# Fitting a nanobody to bacterial arsenate reductase

This site on bacterial arsenate reductase poses a mixed chemical problem. Leucines and alanines share an exposed helix with an arginine and an aspartate, flanked by strands and charged loops. A binder has to cover the nonpolar surface while leaving the polar groups with water or a hydrogen-bond partner.

Target sequence: MTVSILHNPRCSKSRATLALLDEHDVKVDVILYLEDTPSVDELKSIISKLGIEAHELIRFNESVAGDLGIKTTDERSQQEWIELMVNNPILIERPVVISSDKAAIGRPPENVLDII

Starting nanobody (VHH): EVQLVESGGGLVQPGGSLTLSCAASGSISSIDWRAWYRQAPGKKRELVAEIIGARIKTYMDSVKGRFTISRDNAKNSVYLQMNSLRAEDTAVYYCAAASIYVDDPSGWHWGQGTLVTVSS

All structures and binding effects here are computed predictions, not measurements. Numbering is sequential along each chain and follows no antibody scheme. Each mutant is compared with the parent sequence, meaning the best design up to that point, and its substitutions carry forward only if it becomes the new parent.

## I56F/S99G

Introduced into this binder, I56F/S99G is a predicted setback for binding. In the parent, CDR2 residue I56 rests against target L18 and D22, while S99 in CDR3 only grazes target R15. The mutant cannot be placed reliably on the target. A bulky ring or a looser CDR3 could be responsible, but the effects cannot be separated.

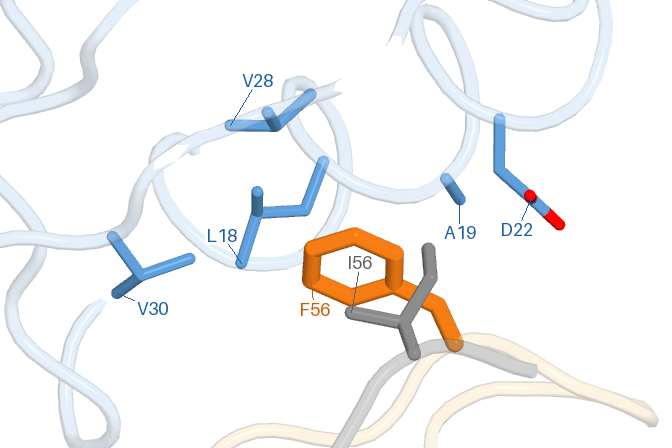
I56F beside target L18, D22 and V28, with the old side chain gray, the new one orange and target residues blue. In every panel, a dashed line is a polar contact in that particular model; the text counts only contacts that most of the models share.

## D32N/I52V/I100V

In the model, D32N/I52V/I100V helps binding greatly. Binder V100 keeps the backbone hydrogen bond to target R15 and the packing against R15 and A16, and adds A19. Binder V52 releases target R15 but retains L18 and A19, and N32 in CDR1 now brushes A19.

The backbones of binder A54 and R55 also gain hydrogen bonds to target D22, and I56 reaches target L21. Smaller side chains may let the loops settle closer to the helix, though no single substitution can take the credit. This becomes the parent sequence.

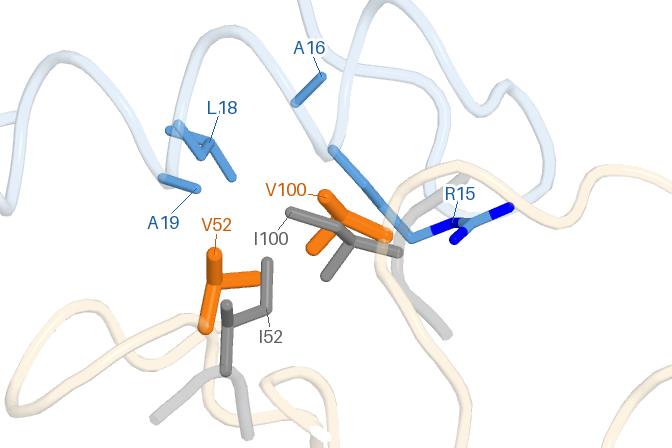
I100V and I52V with target R15, A16, L18 and A19.

## V52I/I56V

V52I/I56V is expected to leave the binder holding the target less tightly. Binder I52 regains target R15, but V56 falls short of target L21 and V28, and the backbone bonds from binder A54 and R55 to target D22 disappear. Moving a methyl group's worth of bulk this way seems to seat CDR2 less well.

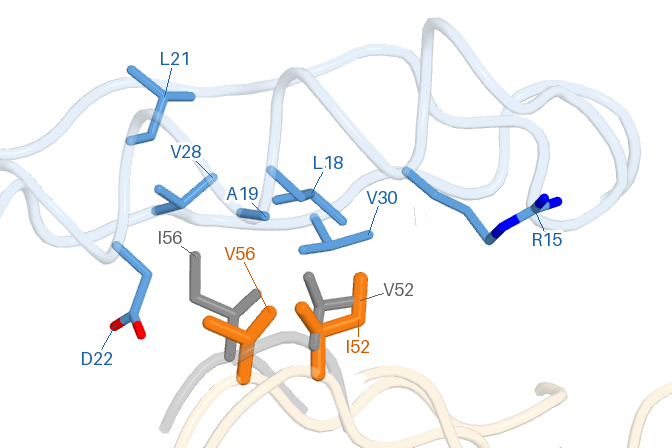
I56V and V52I with target R15, L18, L21, D22 and V28.

## R55Y

R55Y is a roughly neutral change for predicted binding. Tyrosine gives up the salt bridges to target D22 and D25, but keeps the backbone-mediated bonds with D22, leans against it and hydrogen-bonds to D25. A positive charge appears dispensable here. The parent keeps R55.

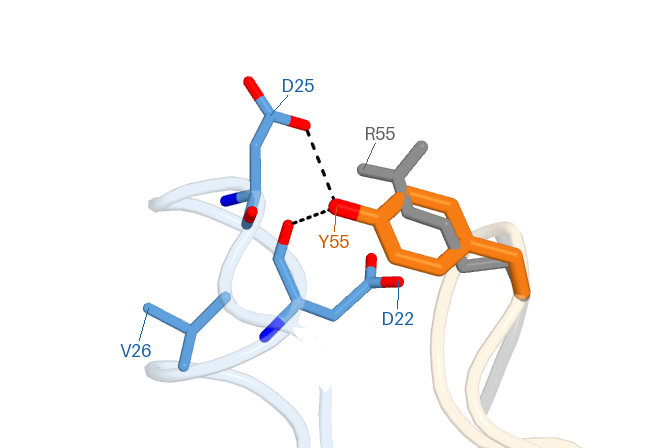
R55Y near target D22, D25 and V26.

## W33Q

When modelled, W33Q hurts binding severely. The parent's CDR1 tryptophan lies against target R15, and with glutamine no convincing bound arrangement emerges. Aromatic rings make good partners for arginine's flat, charged end, and a flexible polar amide plausibly offers too little nonpolar surface in their place.

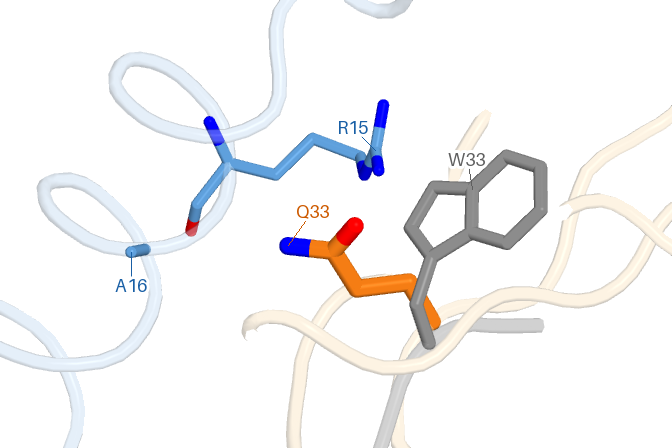
W33Q beside target R15 and A16.

## V52I

On its own, V52I leaves the binder with a weaker predicted grip. Isoleucine adds target R15 to the existing L18 and A19 contacts, yet binder R55 loses its backbone bond to target D22 and I56 loses target L21. In this parent, the extra bulk may push the rest of CDR2 off the helix.

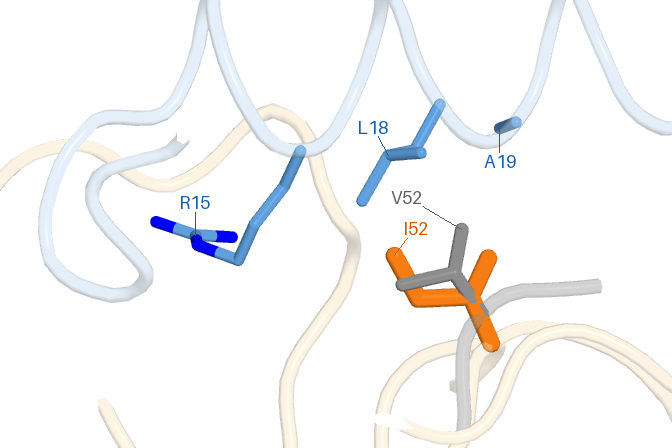
V52I against target R15, L18 and A19.

## E50S/R55T/V102I

Introduced together, E50S/R55T/V102I is a large setback for computed binding. Binder E50 hydrogen-bonds to target H7 and sits against P9, whereas serine makes no lasting contact. Binder T55 still bonds to target D22, without the salt bridges, and I102 preserves the backbone bond to target R15. Losing E50 is the likeliest cause, although it is not isolated.

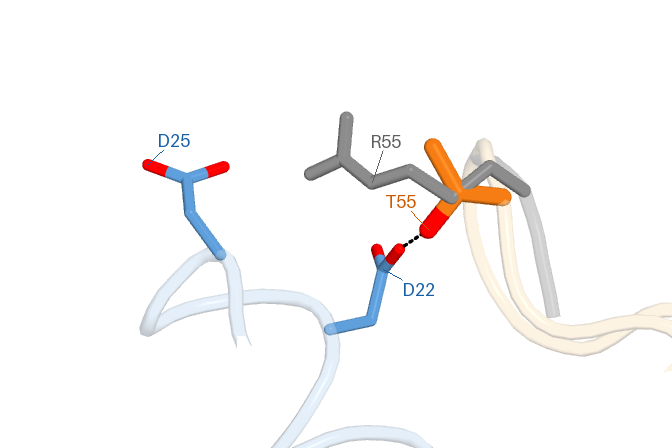
R55T with target D22 and D25.

## R55H/P105Q

By prediction, R55H/P105Q neither helps nor hurts binding appreciably. Histidine forfeits the salt bridges but bonds to target D22 through both backbone and side chain. In CDR3, Q105 settles against target R10, which proline only skims. These differences may be small or may cancel, and the parent sequence stays.

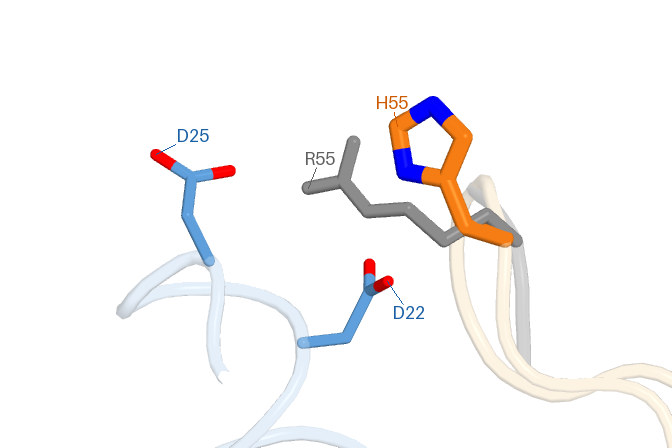
R55H with target D22 and D25.

## D103E

D103E is predicted to leave the binder holding the target more tightly. Glutamate still touches and hydrogen-bonds to target S12, though aspartate's bond to the S12 backbone is absent. Elsewhere, the backbone of framework D61 gains a bond to target E35, while binder I56 loses target L21. The longer side chain may permit a small shift of the whole binder, but the local contacts do not explain the gain. E103 joins the parent sequence.

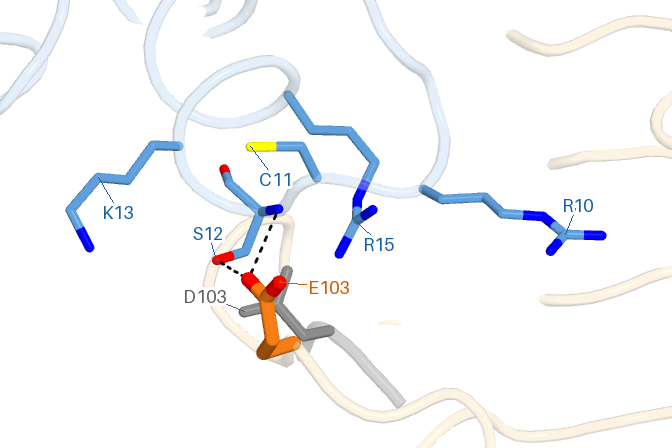
D103E among target R10, C11, S12, K13 and R15.

## V52T

In this binder, V52T is a setback for modelled binding. Threonine contacts target L18 and A19 just as valine does, and binder R55 even gains packing against target D22. Because the two side chains are nearly the same shape, the probable cost is placing a hydroxyl against a nonpolar patch.

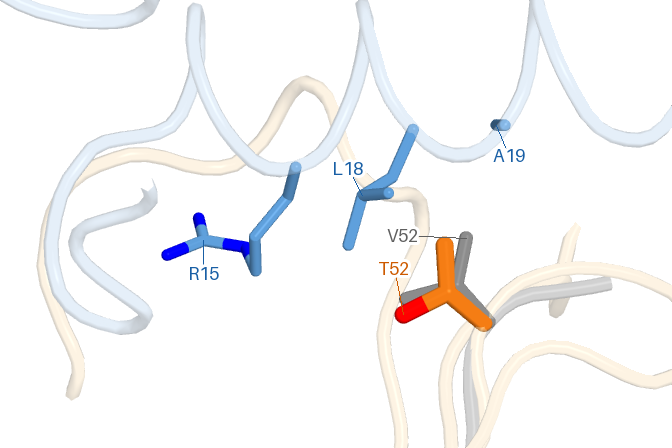
V52T facing target R15, L18 and A19.

## S30G/W33Y/E103D

Evaluated computationally, S30G/W33Y/E103D makes little difference to binding. Binder position 30 has no stable contact either way. Y33 keeps target R15 and adds P9, and D103 recovers the bond to the target S12 backbone. Binder S99 gains a backbone bond to target R15, L47 shifts from target P9 to L32, and D61 loses both its bond and its like-charge approach to target E35. Tyrosine seems tolerable at 33 in this company, but nothing carries forward.

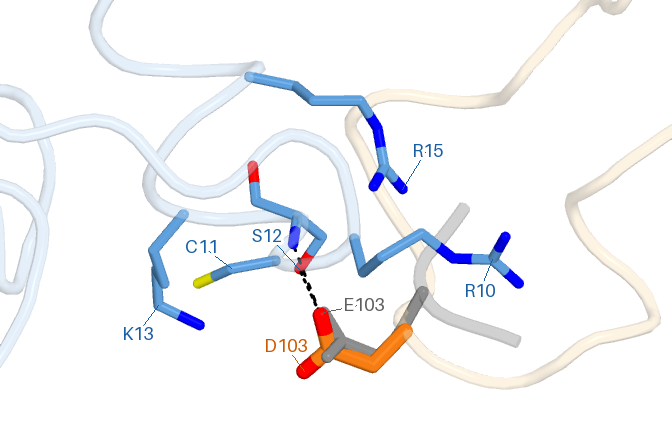
E103D among target R10, C11, S12, K13 and R15.

## R55N

R55N is expected to tighten the binder's hold on the target. Asparagine drops the salt bridges and hydrogen-bonds to target D22 through backbone and side chain. Binder I56 regains target L21, and E103 picks up target C11. A compact amide may suit this turn, although histidine makes similar bonds in a neutral mutant, so those bonds are not the whole explanation. N55 enters the parent sequence.

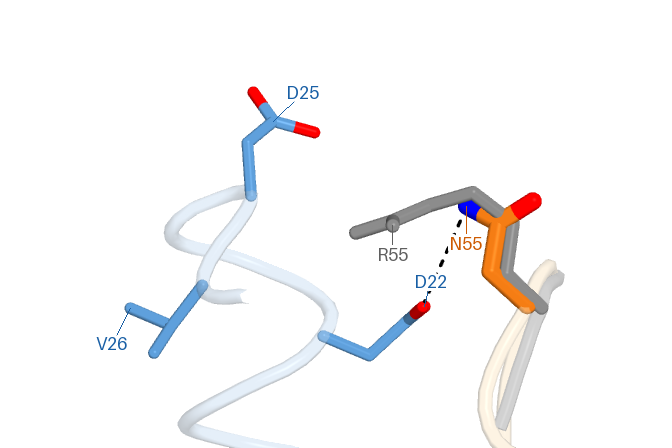
R55N near target D22, D25 and V26.

## Y59F

Y59F is essentially neutral for predicted binding. Either ring makes only glancing contact with target L32, suggesting that the hydroxyl contributes little to the interface. The parent keeps Y59.

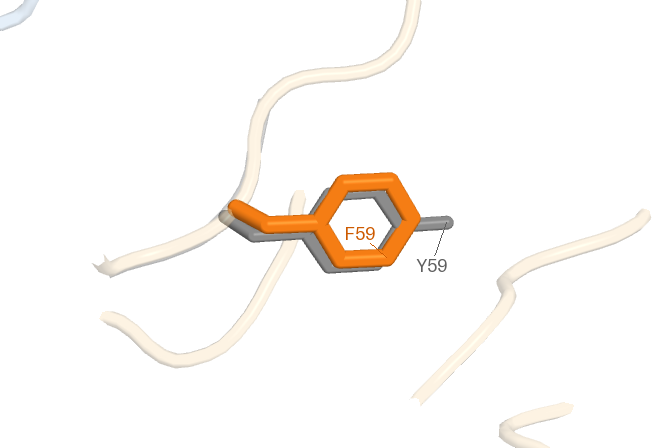
Y59F, with no target residue close enough to be drawn.

## E50R/T58I

In the calculation, E50R/T58I hurts binding badly. The parent uses E50 against target H7 and P9 and T58 against target V30 and L32, whereas the mutant has no dependable binding geometry. Arginine reverses the charge and adds bulk beside the target histidine, while isoleucine removes a hydroxyl and needs more room. Either could be to blame.

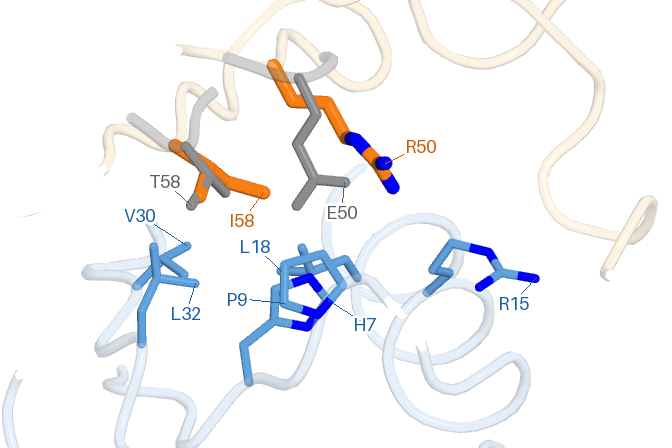
T58I and E50R with target H7, P9, V30 and L32.

## V52T/I56Y

V52T/I56Y is predicted to leave the binder far less tightly bound. In the parent, V52 covers target L18 and A19, and I56 fits among target L18, L21, D22 and V28. The mutant yields no trustworthy complex. V52T is already unfavorable alone, and the larger drop here, together with the I56F mutant, suggests that a ring fits poorly at 56.

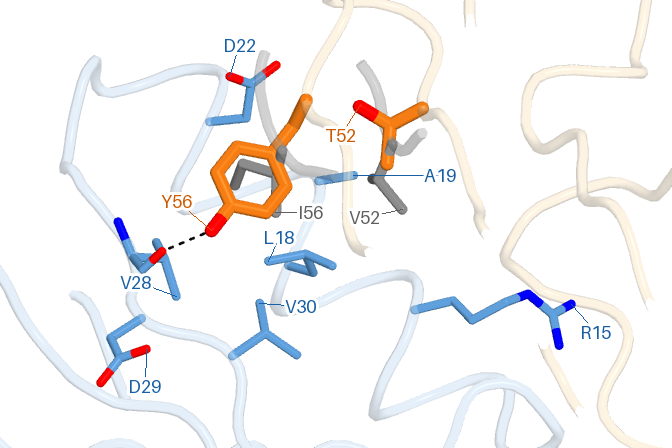
I56Y and V52T with target L18, A19, D22 and V28.

## W33R/E103D/G107D

Introduced into the parent, W33R/E103D/G107D is a major setback for predicted binding. R33 still contacts target R15, but now brings like charges together. D103 keeps a hydrogen bond to target S12 while losing the C11 and S12 packing and the bond to the S12 backbone that E103 has in this parent. Position 107 stays out of contact, and binder E50 loses target P9. Repulsion is a plausible contributor, perhaps compounded by the shorter acid.

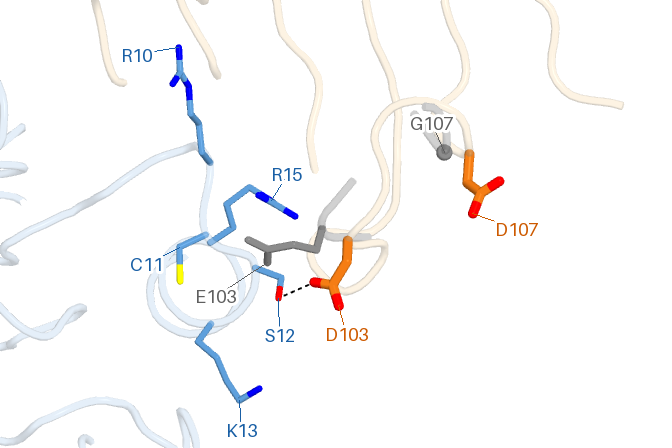
E103D and G107D with target R10, C11, S12 and K13.

## T58Q

Modelled alone, T58Q hurts binding sharply. Threonine spans target V30 and L32, while glutamine retains only V30, and binder I56 also loses target L21. A short, branched side chain seems to fit this strand surface better than a long, flexible amide.

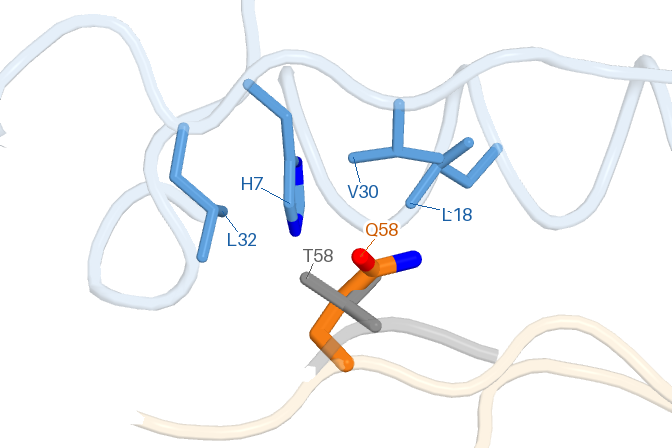
T58Q beside target H7, L18, V30 and L32.

## W108Q

W108Q leaves the binder with a much weaker computed hold. The CDR3 tryptophan only grazes target R15, and glutamine brushes R10 and R15, so direct contacts explain little. However, binder V100 loses its backbone bond to target R15, I56 loses target L21, and E103 trades target C11 for a salt bridge with K13. The tryptophan may be supporting the shape of CDR3.

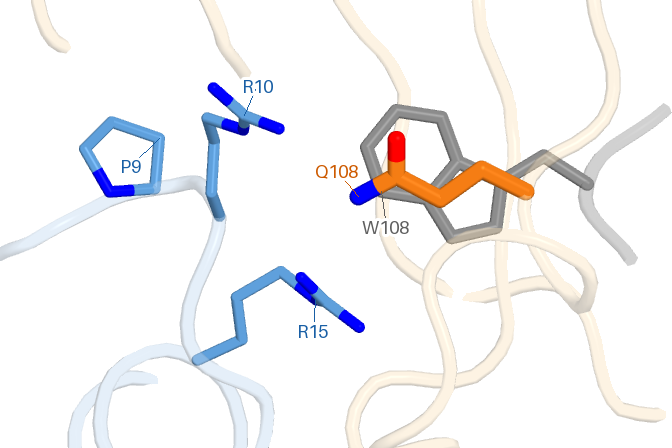
W108Q near target P9, R10 and R15.

## W33L/V52I

Introduced into this binder, W33L/V52I is a predicted improvement for binding. L33 hardly reaches target R15, but I52 and binder W108 now both pack against it. The backbone of framework R45 gains a bond to target R10. In exchange, binder E50 loses target P9, and E103 loses target C11 and its bond to the S12 backbone.

V52I is unfavorable in an earlier parent containing W33, so leucine may free room for isoleucine while keeping the region nonpolar. That remains an inference, since W33L is not tested alone. Both substitutions are kept.

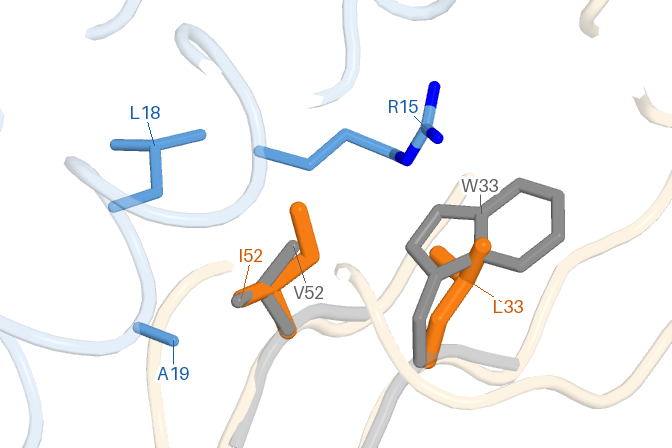
V52I and W33L with target R15, L18 and A19.

## The resulting design

The best design overall carries D32N/W33L/R55N/I100V/D103E, with position 52 back at its original isoleucine. Its predicted binding is far better than that of the start, and its interface is modelled with confidence.

Final sequence: EVQLVESGGGLVQPGGSLTLSCAASGSISSINLRAWYRQAPGKKRELVAEIIGANIKTYMDSVKGRFTISRDNAKNSVYLQMNSLRAEDTAVYYCAAASVYVEDPSGWHWGQGTLVTVSS

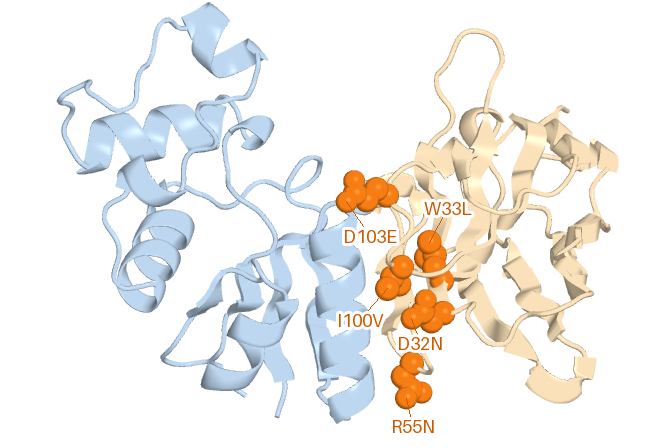
The whole final complex, with the target pale blue, the binder pale orange and side chains that differ from the start as orange spheres.

## What this target wants from a binder

The predictions favor closely fitted aliphatic side chains along the target helix: binder I52 and V100 over the stretch from R15 to A19, and I56 among target L18, L21, D22 and V28. Binder positions 33 and 52 appear best chosen together, as tryptophan with valine or leucine with isoleucine.

Backbone hydrogen bonds supply much of the polar recognition, from binder V100 and V102 to target R15 and from binder A54 and N55 to target D22. Around them, the models favor asparagine at 55, glutamate at 103 beside target S12, and keeping E50 at target H7, T58 over target V30 and L32, and W108 in CDR3.

They argue against glutamine at binder 33, 58 or 108 and a hydroxyl at 52. Less directly, through combined substitutions, they also disfavor arginine at 33, replacing E50, and either shortening I56 or exchanging it for a ring.